# Interface mutations in a minibinder designed against LuxU

The binder covered a largely helical face of LuxU, a bacterial phosphorelay protein, where aliphatic and aromatic side chains lay among serines and acidic residues. All structures and binding outcomes described here were computed, and none was checked by experiment.

Target sequence: MDLLNKNKIDTLASEIGQENVPVLLGIFLSELASYEETLRGQEHGDSEYLKEVSHALKSSAASFGADKLCAKAIEIDSMVKLGLDMDVVAEHDDLQRLLKETRERYERLQPSSEA

Starting binder, 94 residues: SREELRRLRERLERVQRRYRSFLEKIARLRERYIRRADELAAEVAAGGDADAADDLDYVRDFARFWFALYGAVPKHARRHIGRIRRRIREVERQ

Target residues are marked "LuxU" or "target" throughout; all others belong to the binder. On the first helix of the starting binder, F22 rested against LuxU I16, N20 and V23, and R32 formed a salt bridge with LuxU E15. On the second, F62, F65 and W66 gathered around LuxU L12, while L69, V73 and H76 met LuxU I27. Each variant was made from, and compared with, the best design up to that point, termed the template.

## The hydrophobic patch and its margins

Pairing F22→Y with F65→T yielded a binder predicted to grip LuxU less firmly than the template. It could not be placed reliably on the target. F65 had lain against LuxU L12, S63 and F64, a surface that threonine is probably too small to cover, but the hydroxyl added at position 22 may also have interfered.

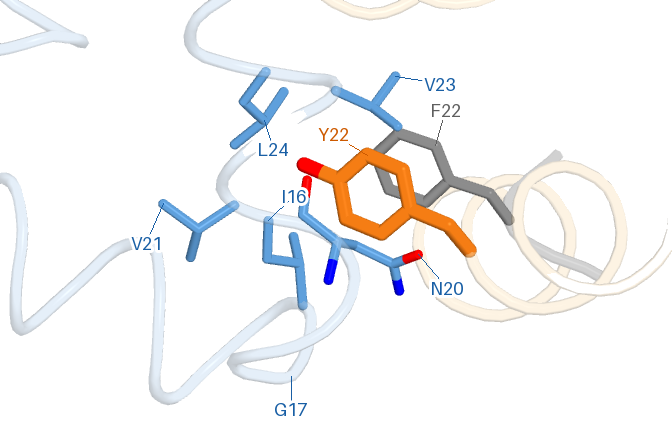
F22→Y overlaid on the template's pose near LuxU I16, N20 and V23, with the old side chain gray, the new one orange and target residues blue. Dashes in these pictures mark polar contacts in a single prediction; only those that persist from model to model count as bonds in the text.

When A68→Y was tried, modelled binding rose sharply. The alanine, on the second helix, had made no consistent contact, whereas tyrosine reached LuxU I27. A72 also gained contact with that residue, and H76 with LuxU V23. The ring apparently covered nonpolar surface beyond the reach of a methyl group. This variant became the template.

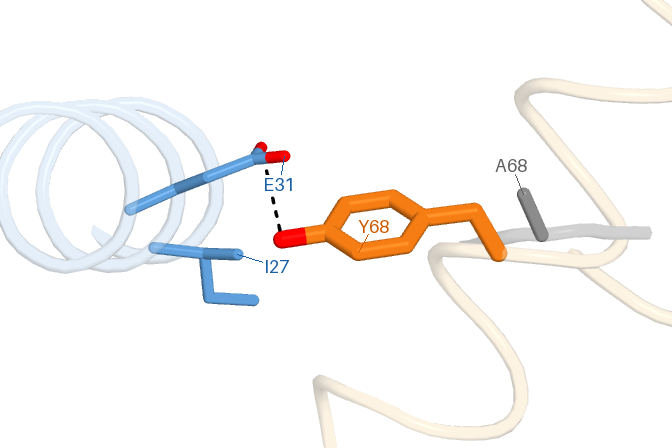
A68→Y with LuxU I27 and E31.

The variant carrying F22→Y and F65→L was expected to bind far more weakly than the template. No dependable arrangement of the complex emerged. Leucine kept position 65 hydrophobic but gave up the flat ring, while tyrosine made position 22 more polar; either could have been responsible.

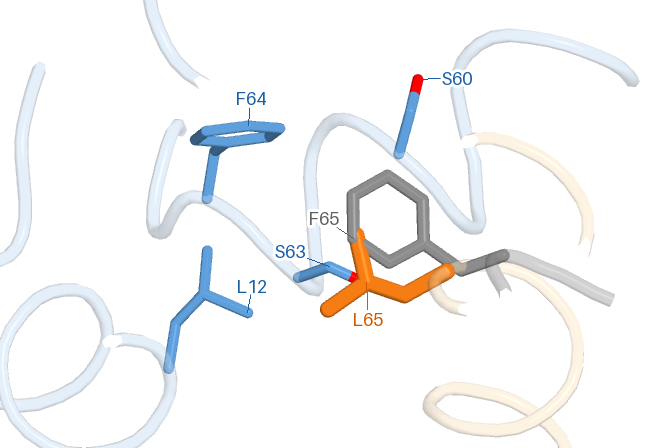
F65→L overlaid on the template's pose, with LuxU L12, S63 and F64.

In predicted binding, the combination of F22→Q, W66→E and L69→V was a large step backward. Its position on LuxU was uncertain. W66 had touched LuxU E15 and I16, and L69 had touched LuxU L24. The mutations removed two rings, shortened an aliphatic side chain and could have brought two acids together, all plausible costs on this surface.

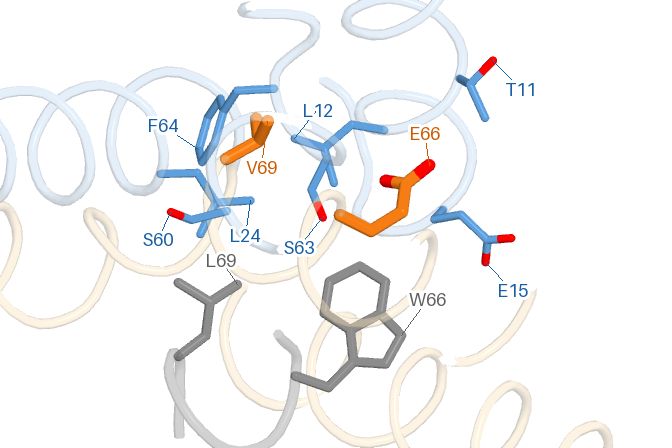
W66→E and L69→V overlaid on the template's pose, with LuxU L12, E15 and L24.

## Along the binder's second helix

Y58→D with F65→Y gave a binder computed to hold LuxU much more firmly than the template. Y65 kept the contacts with LuxU S63 and F64 but exchanged LuxU L12 for S59 and S60, a serine-rich setting that may suit a ring with a polar tip. Y58 had only grazed LuxU T11, and D58 similarly grazed LuxU K58. F62 gained LuxU S59 and A62, and R18 gained LuxU E19, although Y19, K25 and L29 lost interactions. Both mutations were carried forward, their separate contributions unresolved.

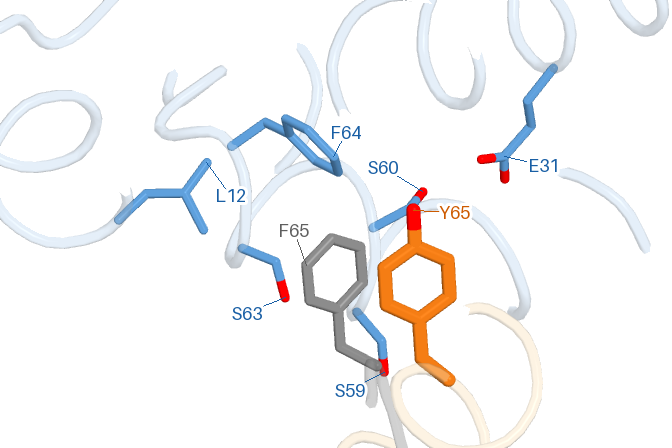
F65→Y with LuxU L12, E31, S59, S60, S63 and F64.

With F67→R, modelled binding held about steady. Neither side chain engaged the target consistently, which probably explains why so large a chemical change mattered so little. The template kept F67.

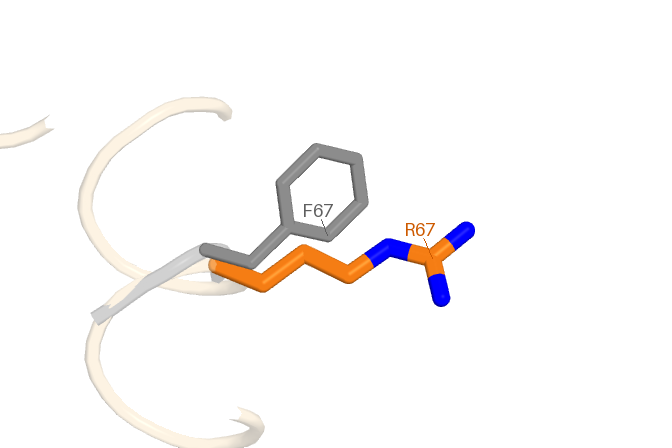
F67→R, with no LuxU residue near enough to be drawn.

The Y65→M variant was predicted to bind much more weakly than the template. Methionine touched LuxU L12 and S63, giving up LuxU S59, S60 and F64, and the binder shifted. The first helix recovered interactions with LuxU E15 and I16, but R18 lost LuxU E19 and F62 lost LuxU S59. This single mutation suggested that the tyrosine helped seat the whole binder in a way that a flexible, nonpolar chain could not.

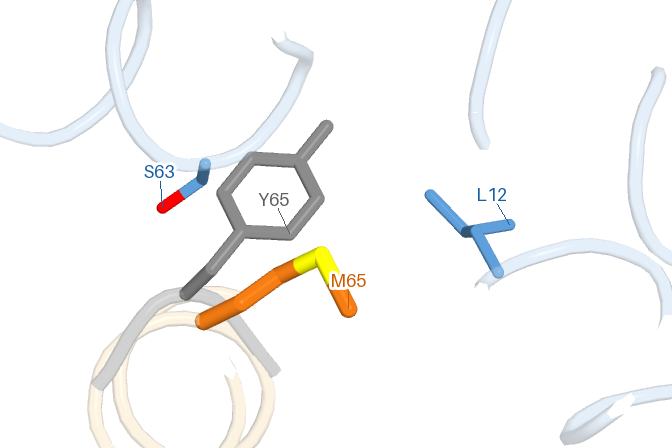
Y65→M with LuxU L12 and S63, the template overlaid on the variant's pose.

In terms of computed binding, F62→M, Y68→H and P74→A together were an improvement. H68 traded tyrosine's contact with LuxU I27 for a hydrogen bond to LuxU E31. M62 kept LuxU S59 but not A62, and position 74 had no lasting contact before or after, although removing a proline may have regularized the helix. Elsewhere, D58 formed a salt bridge with LuxU K58, D61 hydrogen-bonded to LuxU H55 and Y65 met LuxU E31, while L69 left LuxU I27. The added polar pairings may explain the gain, which could not be assigned to one mutation. All three entered the template.

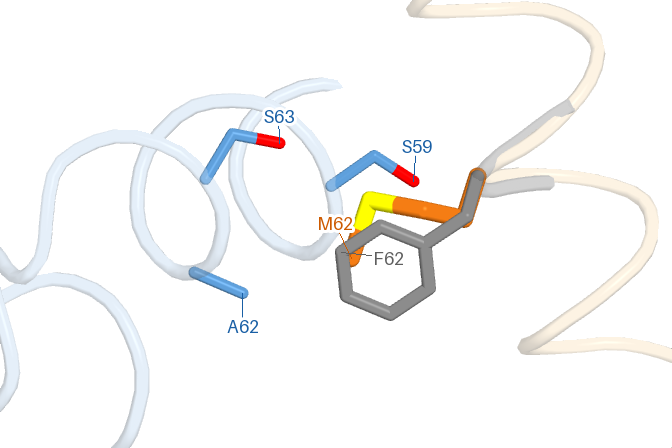
F62→M with LuxU S59, A62 and S63.

## The central aromatic positions

F22→Y was then tried with L29→S, and predicted binding fell steeply. No reliable bound structure was obtained. In the template, F22 lay against LuxU I16, N20, V23 and L24, and L29 against LuxU E15; both positions became more polar. Tyrosine at position 22 had now appeared in three poorer variants, which cast suspicion on its hydroxyl, but always alongside another mutation.

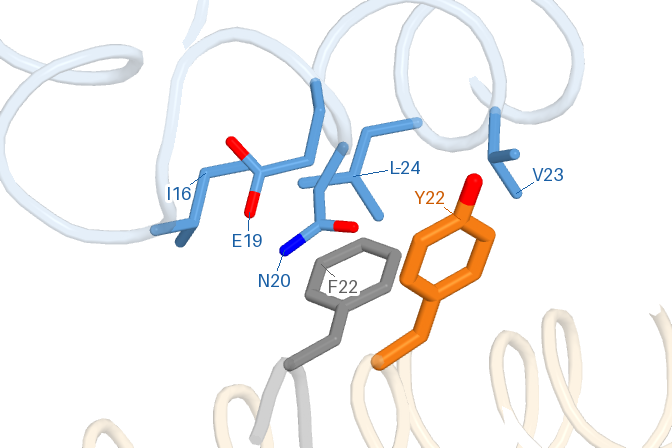
F22→Y with LuxU I16, N20, V23 and L24.

The variant combining D54→A and Y65→R was expected to show far weaker binding than the template. Its placement was unresolved. D54 had no regular partner, whereas Y65 had hydrogen-bonded to LuxU E31 and lain across LuxU S59, S60, S63 and F64. Loss of the tyrosine was therefore the likelier cause.

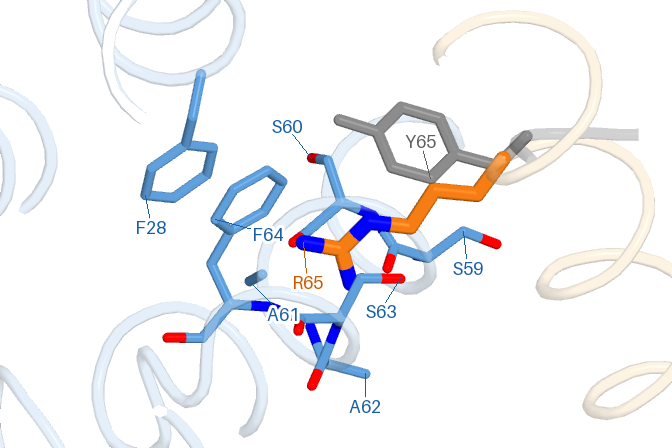
Y65→R overlaid on the template's pose, with LuxU F28, S59, S60, S63 and F64.

For modelled binding, Y65→E was a step backward. Glutamate still touched LuxU S59 and S60, but lost LuxU S63 and F64 and put a negative charge beside LuxU E31, presumably turning a hydrogen bond into repulsion. New contacts from M62 to LuxU S63 and from L69 to LuxU F64 did not make up the difference.

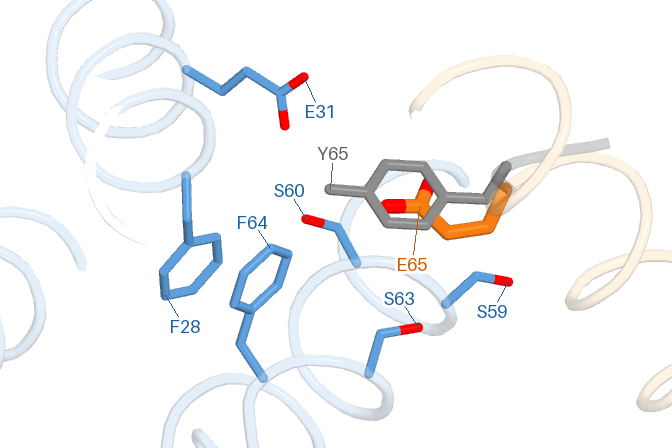
Y65→E with LuxU E31, S59, S60, S63 and F64.

Y65→K produced a binder predicted to grip far less firmly than the template. It had no well-defined position on the target. Lysine might in principle pair with LuxU E31, yet the loss was larger than with glutamate, suggesting that the site depended more on tyrosine's shape and neutral hydroxyl than on complementary charge.

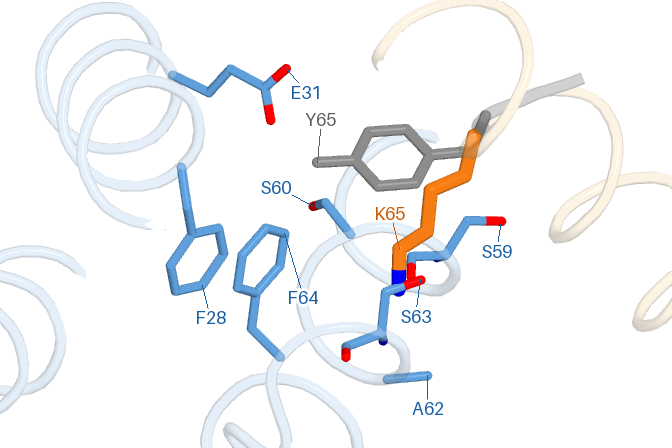
Y65→K overlaid on the template's pose, with LuxU F28, E31, S60 and F64.

## The rim of the interface

When I26→W, D58→W and H68→R were introduced together, computed binding dropped heavily. The complex could not be modelled with confidence. Tryptophan could not reproduce the salt bridge from D58 to LuxU K58, and arginine may have been too long to replace H68 at LuxU E31. I26 had no stable target contact, but extra bulk there could have disturbed the binder's own packing.

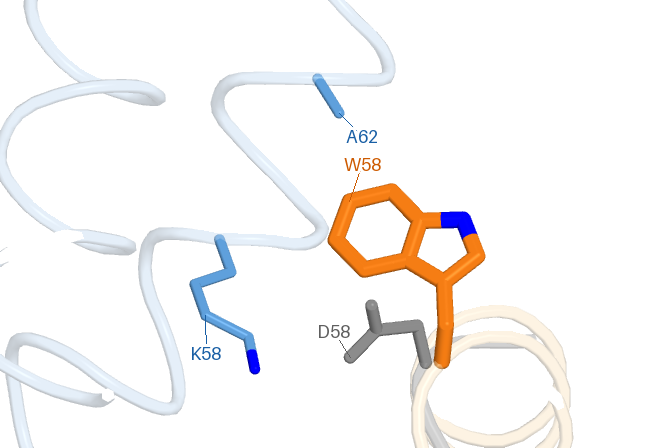
D58→W with LuxU K58 and A62.

The variant with D61→N and V73→L was predicted to bind far more weakly than the template. N61 kept the hydrogen bond to LuxU H55, leaned against that residue and added a backbone hydrogen bond with LuxU S59. L73, like valine, only brushed LuxU V23 and I27, and D57 gained a salt bridge with LuxU K81. These contacts did not explain the loss.

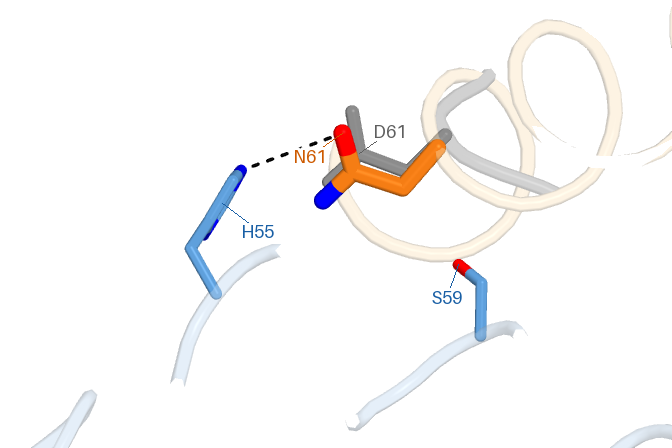
D61→N with LuxU H55 and S59.

## Along the binder's first helix

In predicted binding, L29→I was neither a clear gain nor a loss. Both isomers rested against LuxU E15, so this contact seemed indifferent to where the side chain branched. L29 was retained.

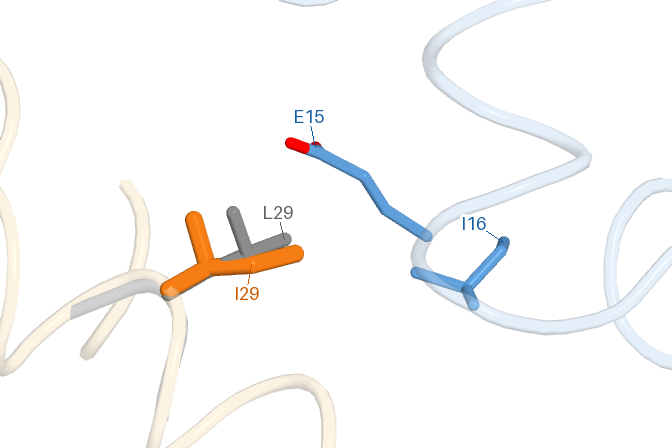
L29→I with LuxU E15 and I16.

F22→V, D58→E and M62→K yielded a binder modelled as holding LuxU far less firmly than the template. Of phenylalanine's partners, valine reached only LuxU N20. E58 lost the salt bridge to LuxU K58 despite keeping its charge, and K62 scarcely met LuxU S59. Y65 also parted from LuxU E31 and S63, although L69 regained LuxU I27. Contacts thus deteriorated on both helices, and no single mutation could be blamed.

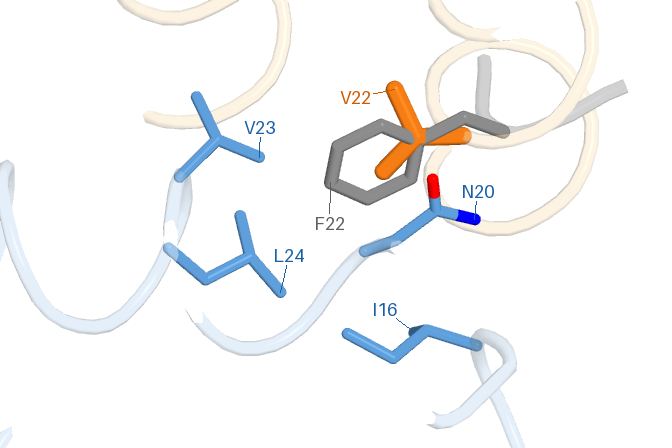
F22→V with LuxU I16, N20, V23 and L24.

F22→R was tried alone, and computed binding fell sharply. Arginine touched and hydrogen-bonded to LuxU N20 but abandoned LuxU I16, V23 and L24. R18 lost its hold on LuxU E19 and Y65 its hydrogen bond to LuxU E31, while D61 and L69 gained contacts. A polar interaction apparently could not substitute for burying the ring among aliphatic side chains.

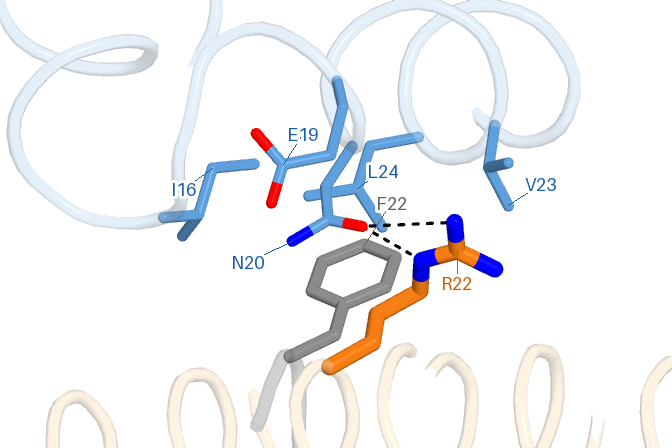
F22→R with LuxU I16, E19, N20, V23 and L24.

The variant bearing F22→D and V73→I was expected to bind much more weakly than the template. Aspartate hydrogen-bonded to LuxU N20 but made none of the ring's nonpolar contacts, and W66 lost its hydrogen bond to LuxU S63. I73 settled against LuxU N20 and L24, where valine had made only glancing contact with the target, but any benefit was probably outweighed by the loss of F22.

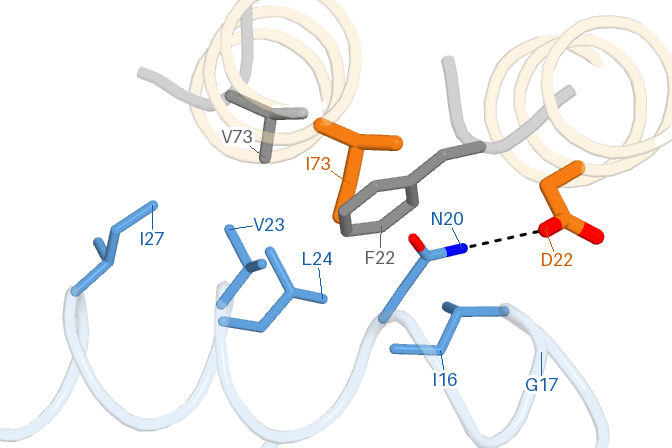
F22→D and V73→I with LuxU I16, N20, V23, L24 and I27.

## The interface as a whole

The best design was the variant that introduced F62→M, Y68→H and P74→A. Relative to the start it carried Y58→D, F62→M, F65→Y, A68→H and P74→A. Its predicted binding was far stronger than that of the starting binder, and its interface was modelled with confidence.

Final binder: SREELRRLRERLERVQRRYRSFLEKIARLRERYIRRADELAAEVAAGGDADAADDLDDVRDMARYWFHLYGAVAKHARRHIGRIRRRIREVERQ

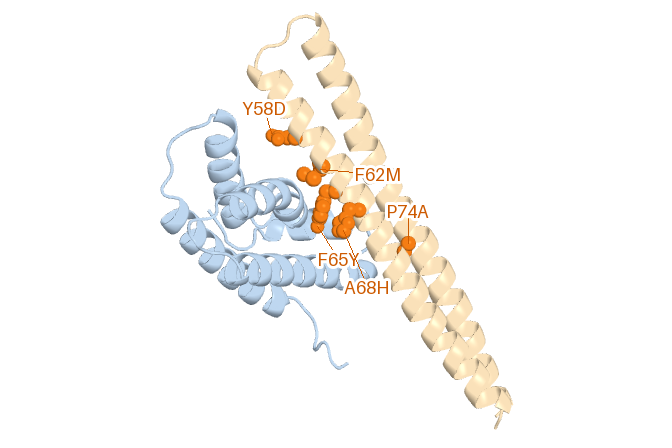
The final complex, with LuxU pale blue, the binder pale orange and side chains that differ from the start as orange spheres.

The predictions favored two aromatic anchors. One was phenylalanine at binder position 22, against LuxU I16, V23 and L24. The other was tyrosine at position 65, spanning LuxU S59, S60, S63 and F64 and hydrogen-bonding to LuxU E31. Beside it, W66 covered LuxU L12 and L24, though it was never mutated alone. Position 68 was better served by a side chain that reached the target, either tyrosine at LuxU I27 or histidine at LuxU E31, than by alanine. At the rim, the preferred design paired D58 with LuxU K58, D61 with LuxU H55 and R32 with LuxU E15, although their individual worth was not isolated.

Position 67 tolerated arginine, and position 29 isoleucine. The predictions argued against charged residues at either anchor, even when these offered a new hydrogen bond, and against methionine at position 65. Smaller or more polar replacements for F22, and changes to the aspartates at positions 58 and 61, also fared poorly, though only in combination with other mutations.